# Designing a minibinder for a DUF551 domain-containing protein

Our target is a DUF551 domain-containing protein: MTVINPIGYIKPERDPSGYWVHPDVPCLESNQEIEQWCDENNLECQAVYCQSDIDNFHPLWFSYFEEGDTNISAWEPTKPDGDGWFIAWIADNEDGPICMWVRPKNL

Our starting binder: QLTPEDLAYLRSVDPEEFMEDWKNPKGNIGGWVNPPGANRDPDSPTAIRWRARRQRRARIFRYLEEQRALAAQ

Co-folded model of the target and the binder:
Amino acid sequence: MTVINPIGYIKPERDPSGYWVHPDVPCLESNQEIEQWCDENNLECQAVYCQSDIDNFHPLWFSYFEEGDTNISAWEPTKPDGDGWFIAWIADNEDGPICMWVRPKNL
Amino acid sequence: QLTPEDLAYLRSVDPEEFMEDWKNPKGNIGGWVNPPGANRDPDSPTAIRWRARRQRRARIFRYLEEQRALAAQ
Repeated sequence: MTVINPIGYIKPERDPSGYWVHPDVPCLESNQEIEQWCDENNLECQAVYCQSDIDNFHPLWFSYFEEGDTNISAWEPTKPDGDGWFIAWIADNEDGPICMWVRPKNL
Repeated sequence: QLTPEDLAYLRSVDPEEFMEDWKNPKGNIGGWVNPPGANRDPDSPTAIRWRARRQRRARIFRYLEEQRALAAQ
């Protein structure tokens, strides 16, 4: 098993619009690259989509999805069940904002 | 309120699959994983297309949600 660029918890320093990428995360542009990165680093990865994490009355429903304002600083992504999760990135994509949670496999 | 373009999109999708995909999109989950802002120029062609797509899908989701609520009465 080879671990390339080991990754550990870093407190997210979200930019003014609320986005952040952990400094040890490489360029990942496809689901296949993400799955490979998770496997190569022995990480369990769980994506949380903003539209699944908020209700229809959340301010972001109106500002982001209806009005097209990409500021998501008001979104606090929900941590998955279990111990050891930390954020790898909070990013935009064509379907909506996404937070990738990761943790080491097989504690 | 749906536009003619929204209605064309609605005709092109299966409503039940659309509602499931909205909650748990099966598309590319990576998006812009490289440093934030690489594809975030709000005036880029990609940003314009993504924003328009998300806005259309949000209007359609709300419309379908309302139709389901009415049918449940």

Every structure and binding outcome here comes from computation rather than experiment.

## Step 1: P25S/I29T/R62K

We begin with binder P25 against target Y49 and D95, I29 against target I34, Y49 and I98, and R62 paired with target E66. These swaps make predicted binding essentially no different. T29 gives up the packing, but S25 hydrogen-bonds to target S52 and K62 keeps the salt bridge, so gains may offset losses. The start remains our baseline.

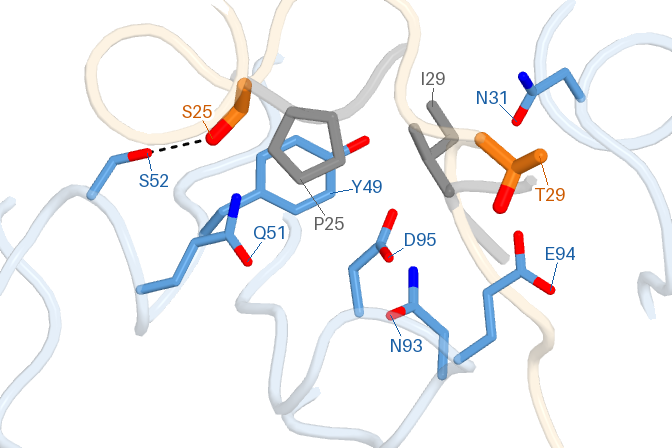
I29T and P25S near target N31, Y49 and S52, with old side chains gray, new ones orange and target residues blue. Only one of the repeated predictions is pictured each time, with dashes for its possible hydrogen bonds; only those that persist from model to model count as bonds in the text.

## Step 2: K23F/N28G/Q55N/E65M

These four binder residues hydrogen-bond to target S52, E29 and N93, E66, and N56, respectively. We model the swaps together, and they appear to impair binding. No reliable pose emerges; lost polar contacts are a plausible cause.

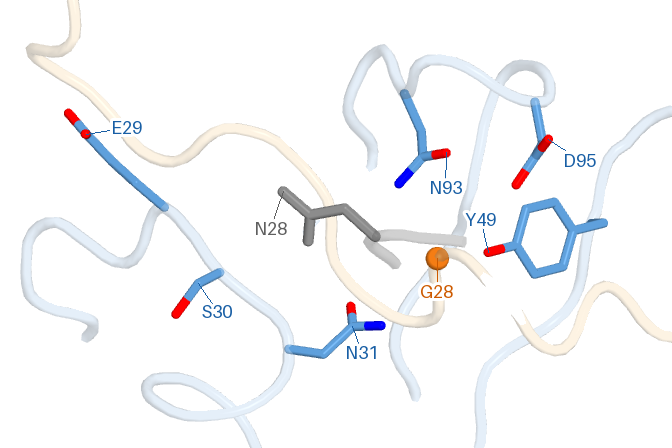
N28G near target E29, N31 and N93.

## Step 3: G30M/P36V

Binder G30 grazes the target, while P36 rests on target Y19, W20 and V21. Should we make both swaps, predicted recognition will stay about the same. M30 finds little to grip and V36 keeps only V21, suggesting that some of proline's packing is dispensable.

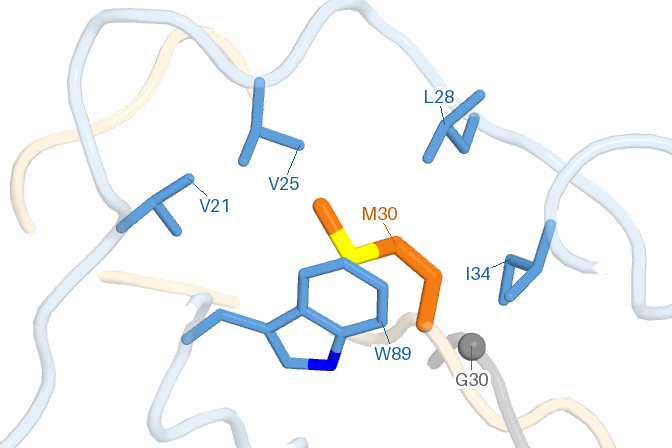
G30M near target L28, I34 and W89.

## Step 4: W22L/R54K

Binder W22 lies against target Q51, W61 and F65. R54 forms a salt bridge with target D92, hydrogen-bonds to Y64 and N93, and touches E94 and D95. The pair makes predicted binding stronger, giving us a new baseline.

K54 preserves all those contacts. L22 keeps W61, and neighboring binder K23 now reaches target N56 and W61, perhaps because leucine leaves more room.

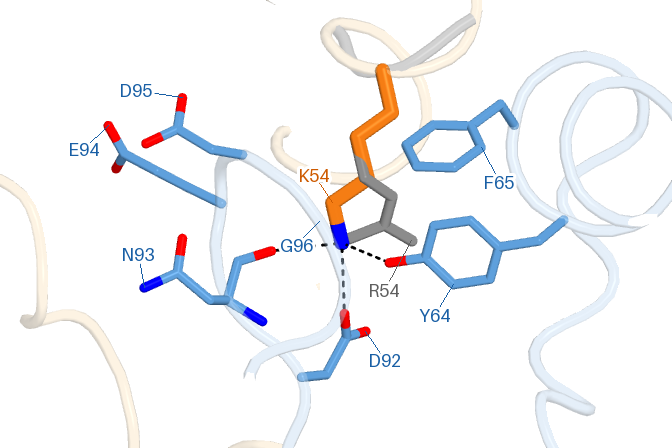
R54K near target Y64, D92 and D95.

## Step 5: N28D/P36G/K54R

Binder N28 and P36 now only brush the target, while K54 engages target Y64 and D92. In the model, this trio appears to leave binding unaffected. D28 and G36 contribute little, and R54 reproduces lysine's contacts, so either positive side chain seems suitable. We keep the baseline.

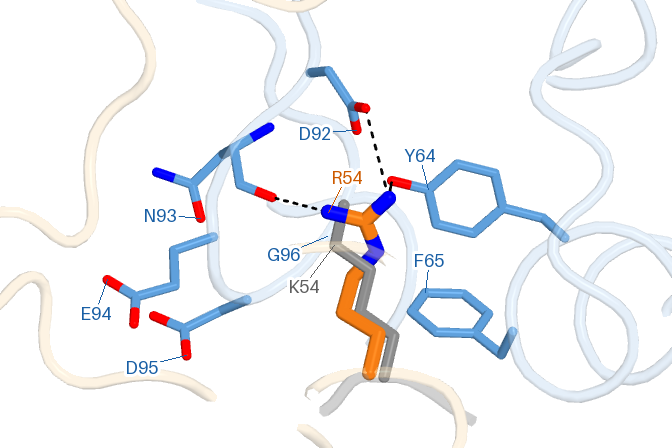
K54R near target Y64, D92 and D95.

## Step 6: L22N/P25E/R53L/Q55K

Binder L22 touches target W61, and P25 touches Y49 and D95. R53 pairs with target D95, and Q55 hydrogen-bonds to the backbone of E66. With these swaps, predicted recognition deteriorates sharply, leaving no dependable pose. Removing a positive charge and adding a negative one near D95 could both hurt.

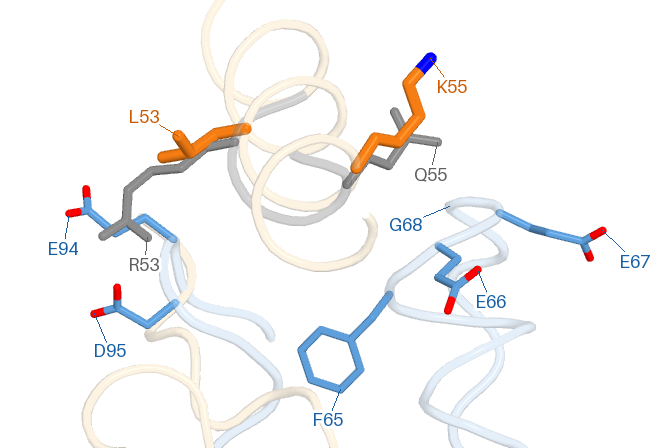
Q55K and R53L, laid onto the earlier pose, near target E66, E94 and D95.

## Step 7: I29P/W50H

Binder I29 contacts target N31 and I34; W50 leans on target N93 and E94. The swaps make little difference to predicted binding, and the baseline stands. P29 only skims N31 and H50 retains E94, so neither large side chain looks essential here.

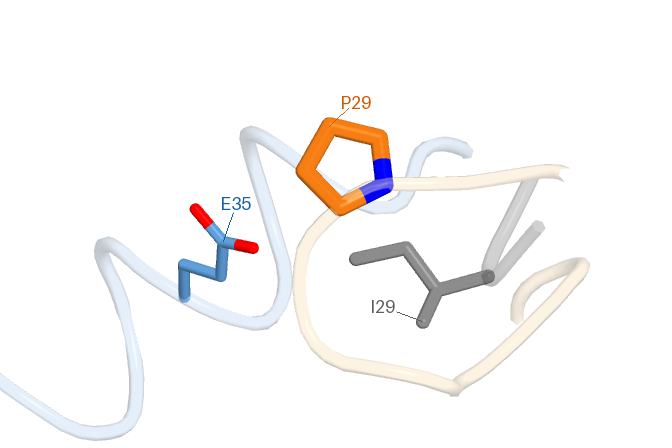
I29P near target E35, with the old binder laid onto the new pose.

## Step 8: P25Q/N28H/F61W

Binder P25 sits against target Y49 and D95, N28 hovers nearby, and F61 meets target N56 and W61. Modeled together, the swaps appear to impair binding. The larger ring at 61 keeps the same partners and H28 bonds to Y49. However, Q25 loses its packing and binder K23 releases target N56, which may outweigh that gain.

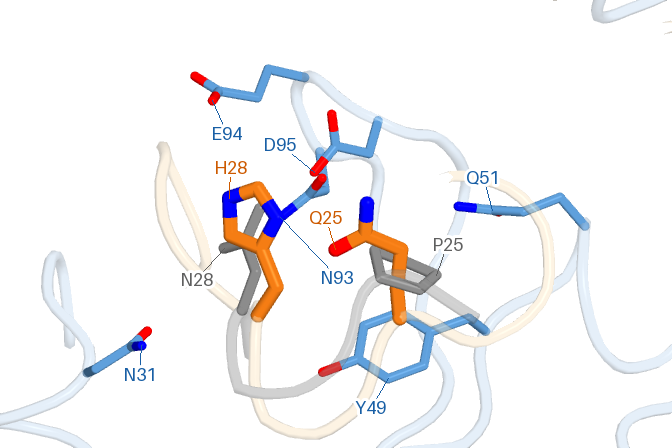
P25Q and N28H near target N31, Y49 and D95.

## Step 9: K23E/P25K/I29P

Binder K23 contacts target S52, N56 and W61, P25 contacts Y49 and D95, and I29 contacts N31 and I34. Should all three change, we expect recognition to deteriorate greatly. There is no convincing pose. Since I29P was tolerated in step 7, suspicion falls on the charged swaps.

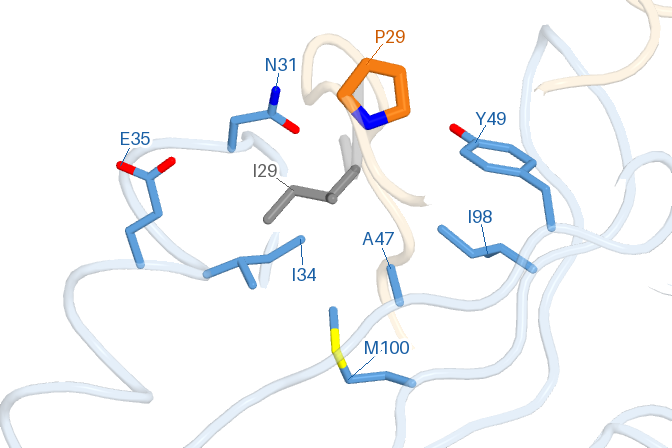
I29P, laid onto the earlier pose, near target N31, I34 and I98.

## Step 10: W32N/K54A

Binder W32 scarcely reaches target A91 and D92, whereas K54 holds its network around target Y64 and D92. This pair makes predicted binding far weaker, with no trustworthy pose. Alanine has neither the reach nor the charge for that acidic patch, making K54A the likelier cause.

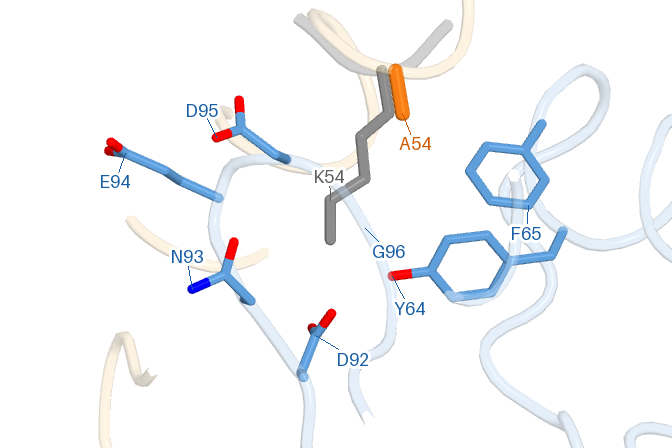
K54A near target Y64, D92 and D95.

## Step 11: K23L/I29L/A38I/K54M

Binder K23 bonds to target S52 and N56, I29 touches target I34, A38 has no steady partner, and K54 pairs with target D92. The modeled combination appears to impair binding.

L29 packs more widely and I38 makes a backbone hydrogen bond to target D92. But L23 loses N56, and M54 loses the salt bridge and hydrogen bonds. Length without charge apparently falls short at 54.

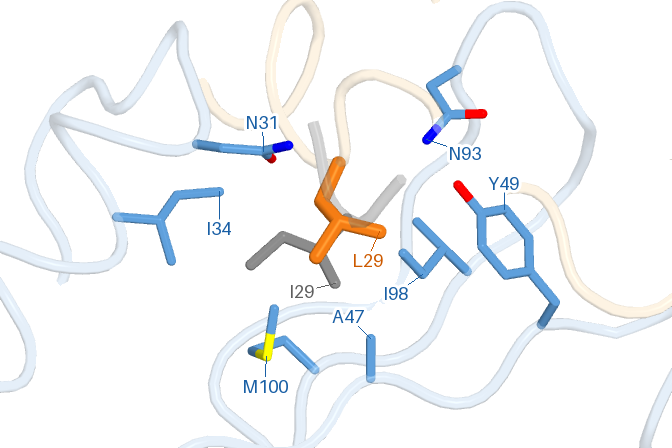
I29L near target A47, Y49 and I98.

## Step 12: V33Y/K54R/A58M

Binder V33 touches target I34 and W89, K54 engages Y64 and D92, and A58 faces F65 and E66. With these swaps, predicted recognition improves, and we carry all three forward.

Y33 rests on W89, R54 preserves the network, and M58 extends to target W61, although binder F61 loses its packing. Larger side chains against aromatic surfaces probably help, though we cannot separate their effects.

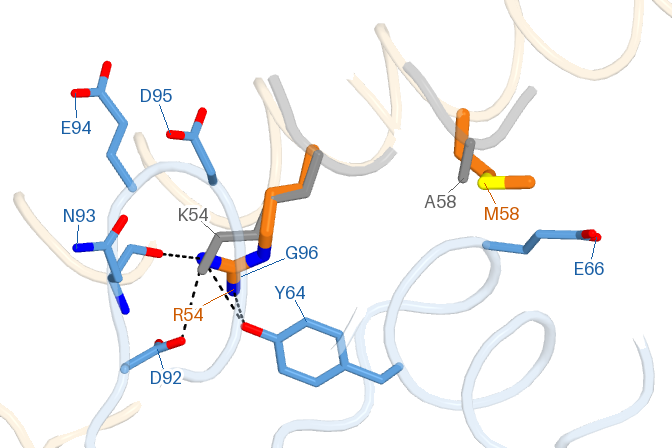
K54R and A58M near target Y64, E66 and D92.

## Step 13: L22A/Y33A/R51S

Binder L22 lightly touches target Q51 and W61, Y33 covers W89, and R51 meets G68. Shortening all three makes predicted binding much weaker. The pose shifts, A33 contacts target A91 instead, and A22 and S51 hardly engage. The small side chains presumably leave too little packing.

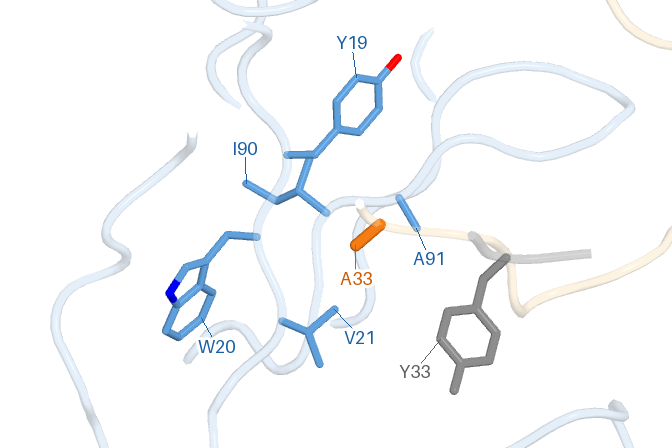
Y33A near target V21 and A91, with the old binder laid onto the new pose.

## Step 14: Y9E/G30A/W32L/W50H

Binder Y9 has no steady partner, G30 bonds to target N31, W32 grazes E29 and N93, and W50 covers D92 through E94. We model all four swaps, and they appear to enhance binding, so this becomes the baseline.

E9 still makes no lasting contact. A30 and L32 use their backbones to bond to target N93 and D92, respectively, and H50 bonds to the backbone of E94. Binder N28 also bonds to target N93 and E94. Better polar pairing along this stretch may explain the gain.

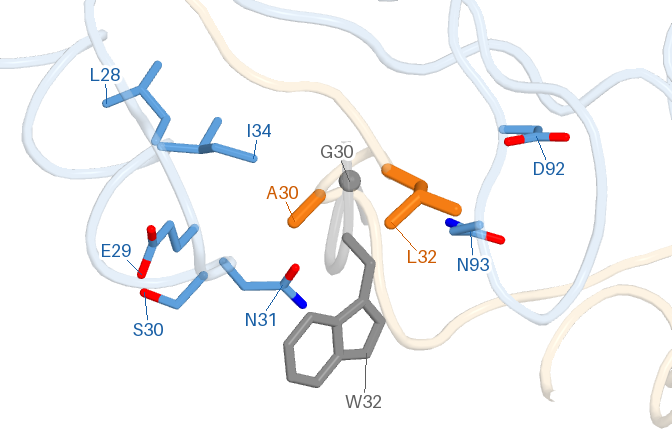
G30A and W32L near target S30, D92 and N93.

## Step 15: L22M/K26Y/Y33F/R53A

Binder L22 touches target W61, K26 skims Y49, Y33 spans V21, W89 and A91, and R53 grips E94 and D95. Should we make these swaps, predicted recognition will deteriorate sharply. M22, Y26 and F33 make only glancing contacts, and A53 has no steady partner. Lost packing and the missing salt bridge probably both matter.

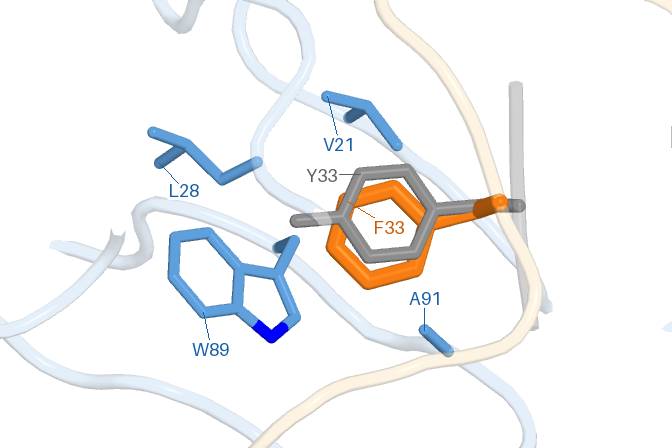
Y33F near target V21, W89 and A91.

## Step 16: G27K/G31P

Binder G27 bonds through its backbone to target N31; G31 brushes target A91 through N93. The pair makes predicted binding weaker. K27 keeps the bond and P31 gains packing on target W89, so the contacts do not explain the loss. The loop may need glycine's flexibility.

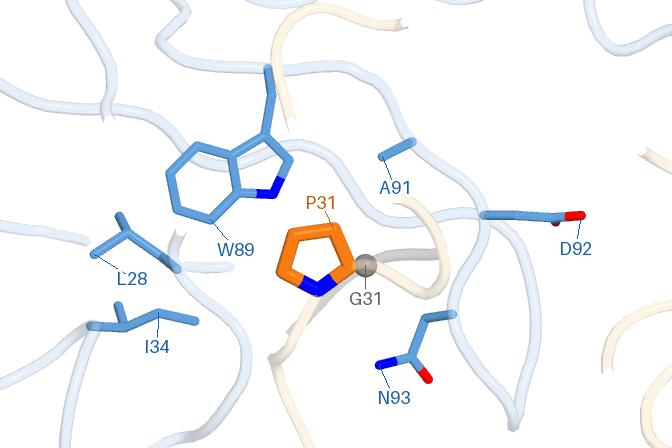
G31P near target W89, A91 and D92.

## What this target wants

Our best design comes from step 14 and is predicted to bind far better than the start. It carries Y9E/W22L/G30A/W32L/V33Y/W50H/A58M, with arginine restored at 54.

Its sequence is: QLTPEDLAELRSVDPEEFMEDLKNPKGNIAGLYNPPGANRDPDSPTAIRHRARRQRRMRIFRYLEEQRALAAQ

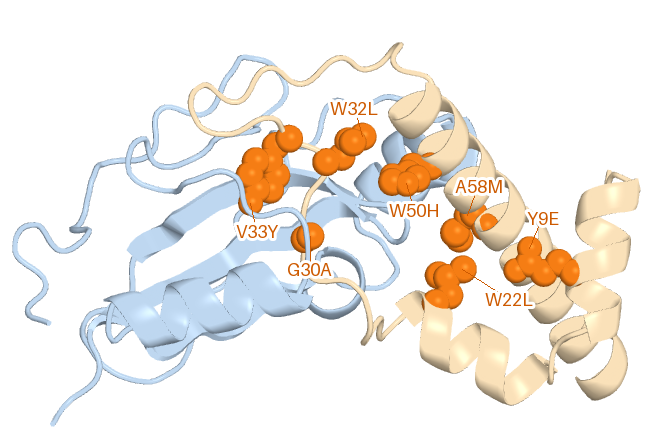
The final complex, with the target pale blue, the binder pale orange and side chains that differ from the start as orange spheres.

The predictions favor positive charge facing the target's acidic stretch from D92 to D95: arginine or lysine at binder position 54, and arginine at 53. They favor packing on the target's aromatic residues, with binder L22 and M58 on W61, P25 on Y49, and Y33 on W89.

They also favor polar partners: binder K23 for target S52 and N56, Q55 for the backbone of E66, and H50 for that of E94. The binder's loop does best in the models with A30 and L32, whose backbones bond to target N93 and D92.

The predictions argue against neutralizing binder positions 53 or 54, shrinking 22 and 33 to alanine, putting a charge at 25, or replacing the glycines at 27 and 31 together. Every swap came in a group, so these preferences for individual positions remain inferences.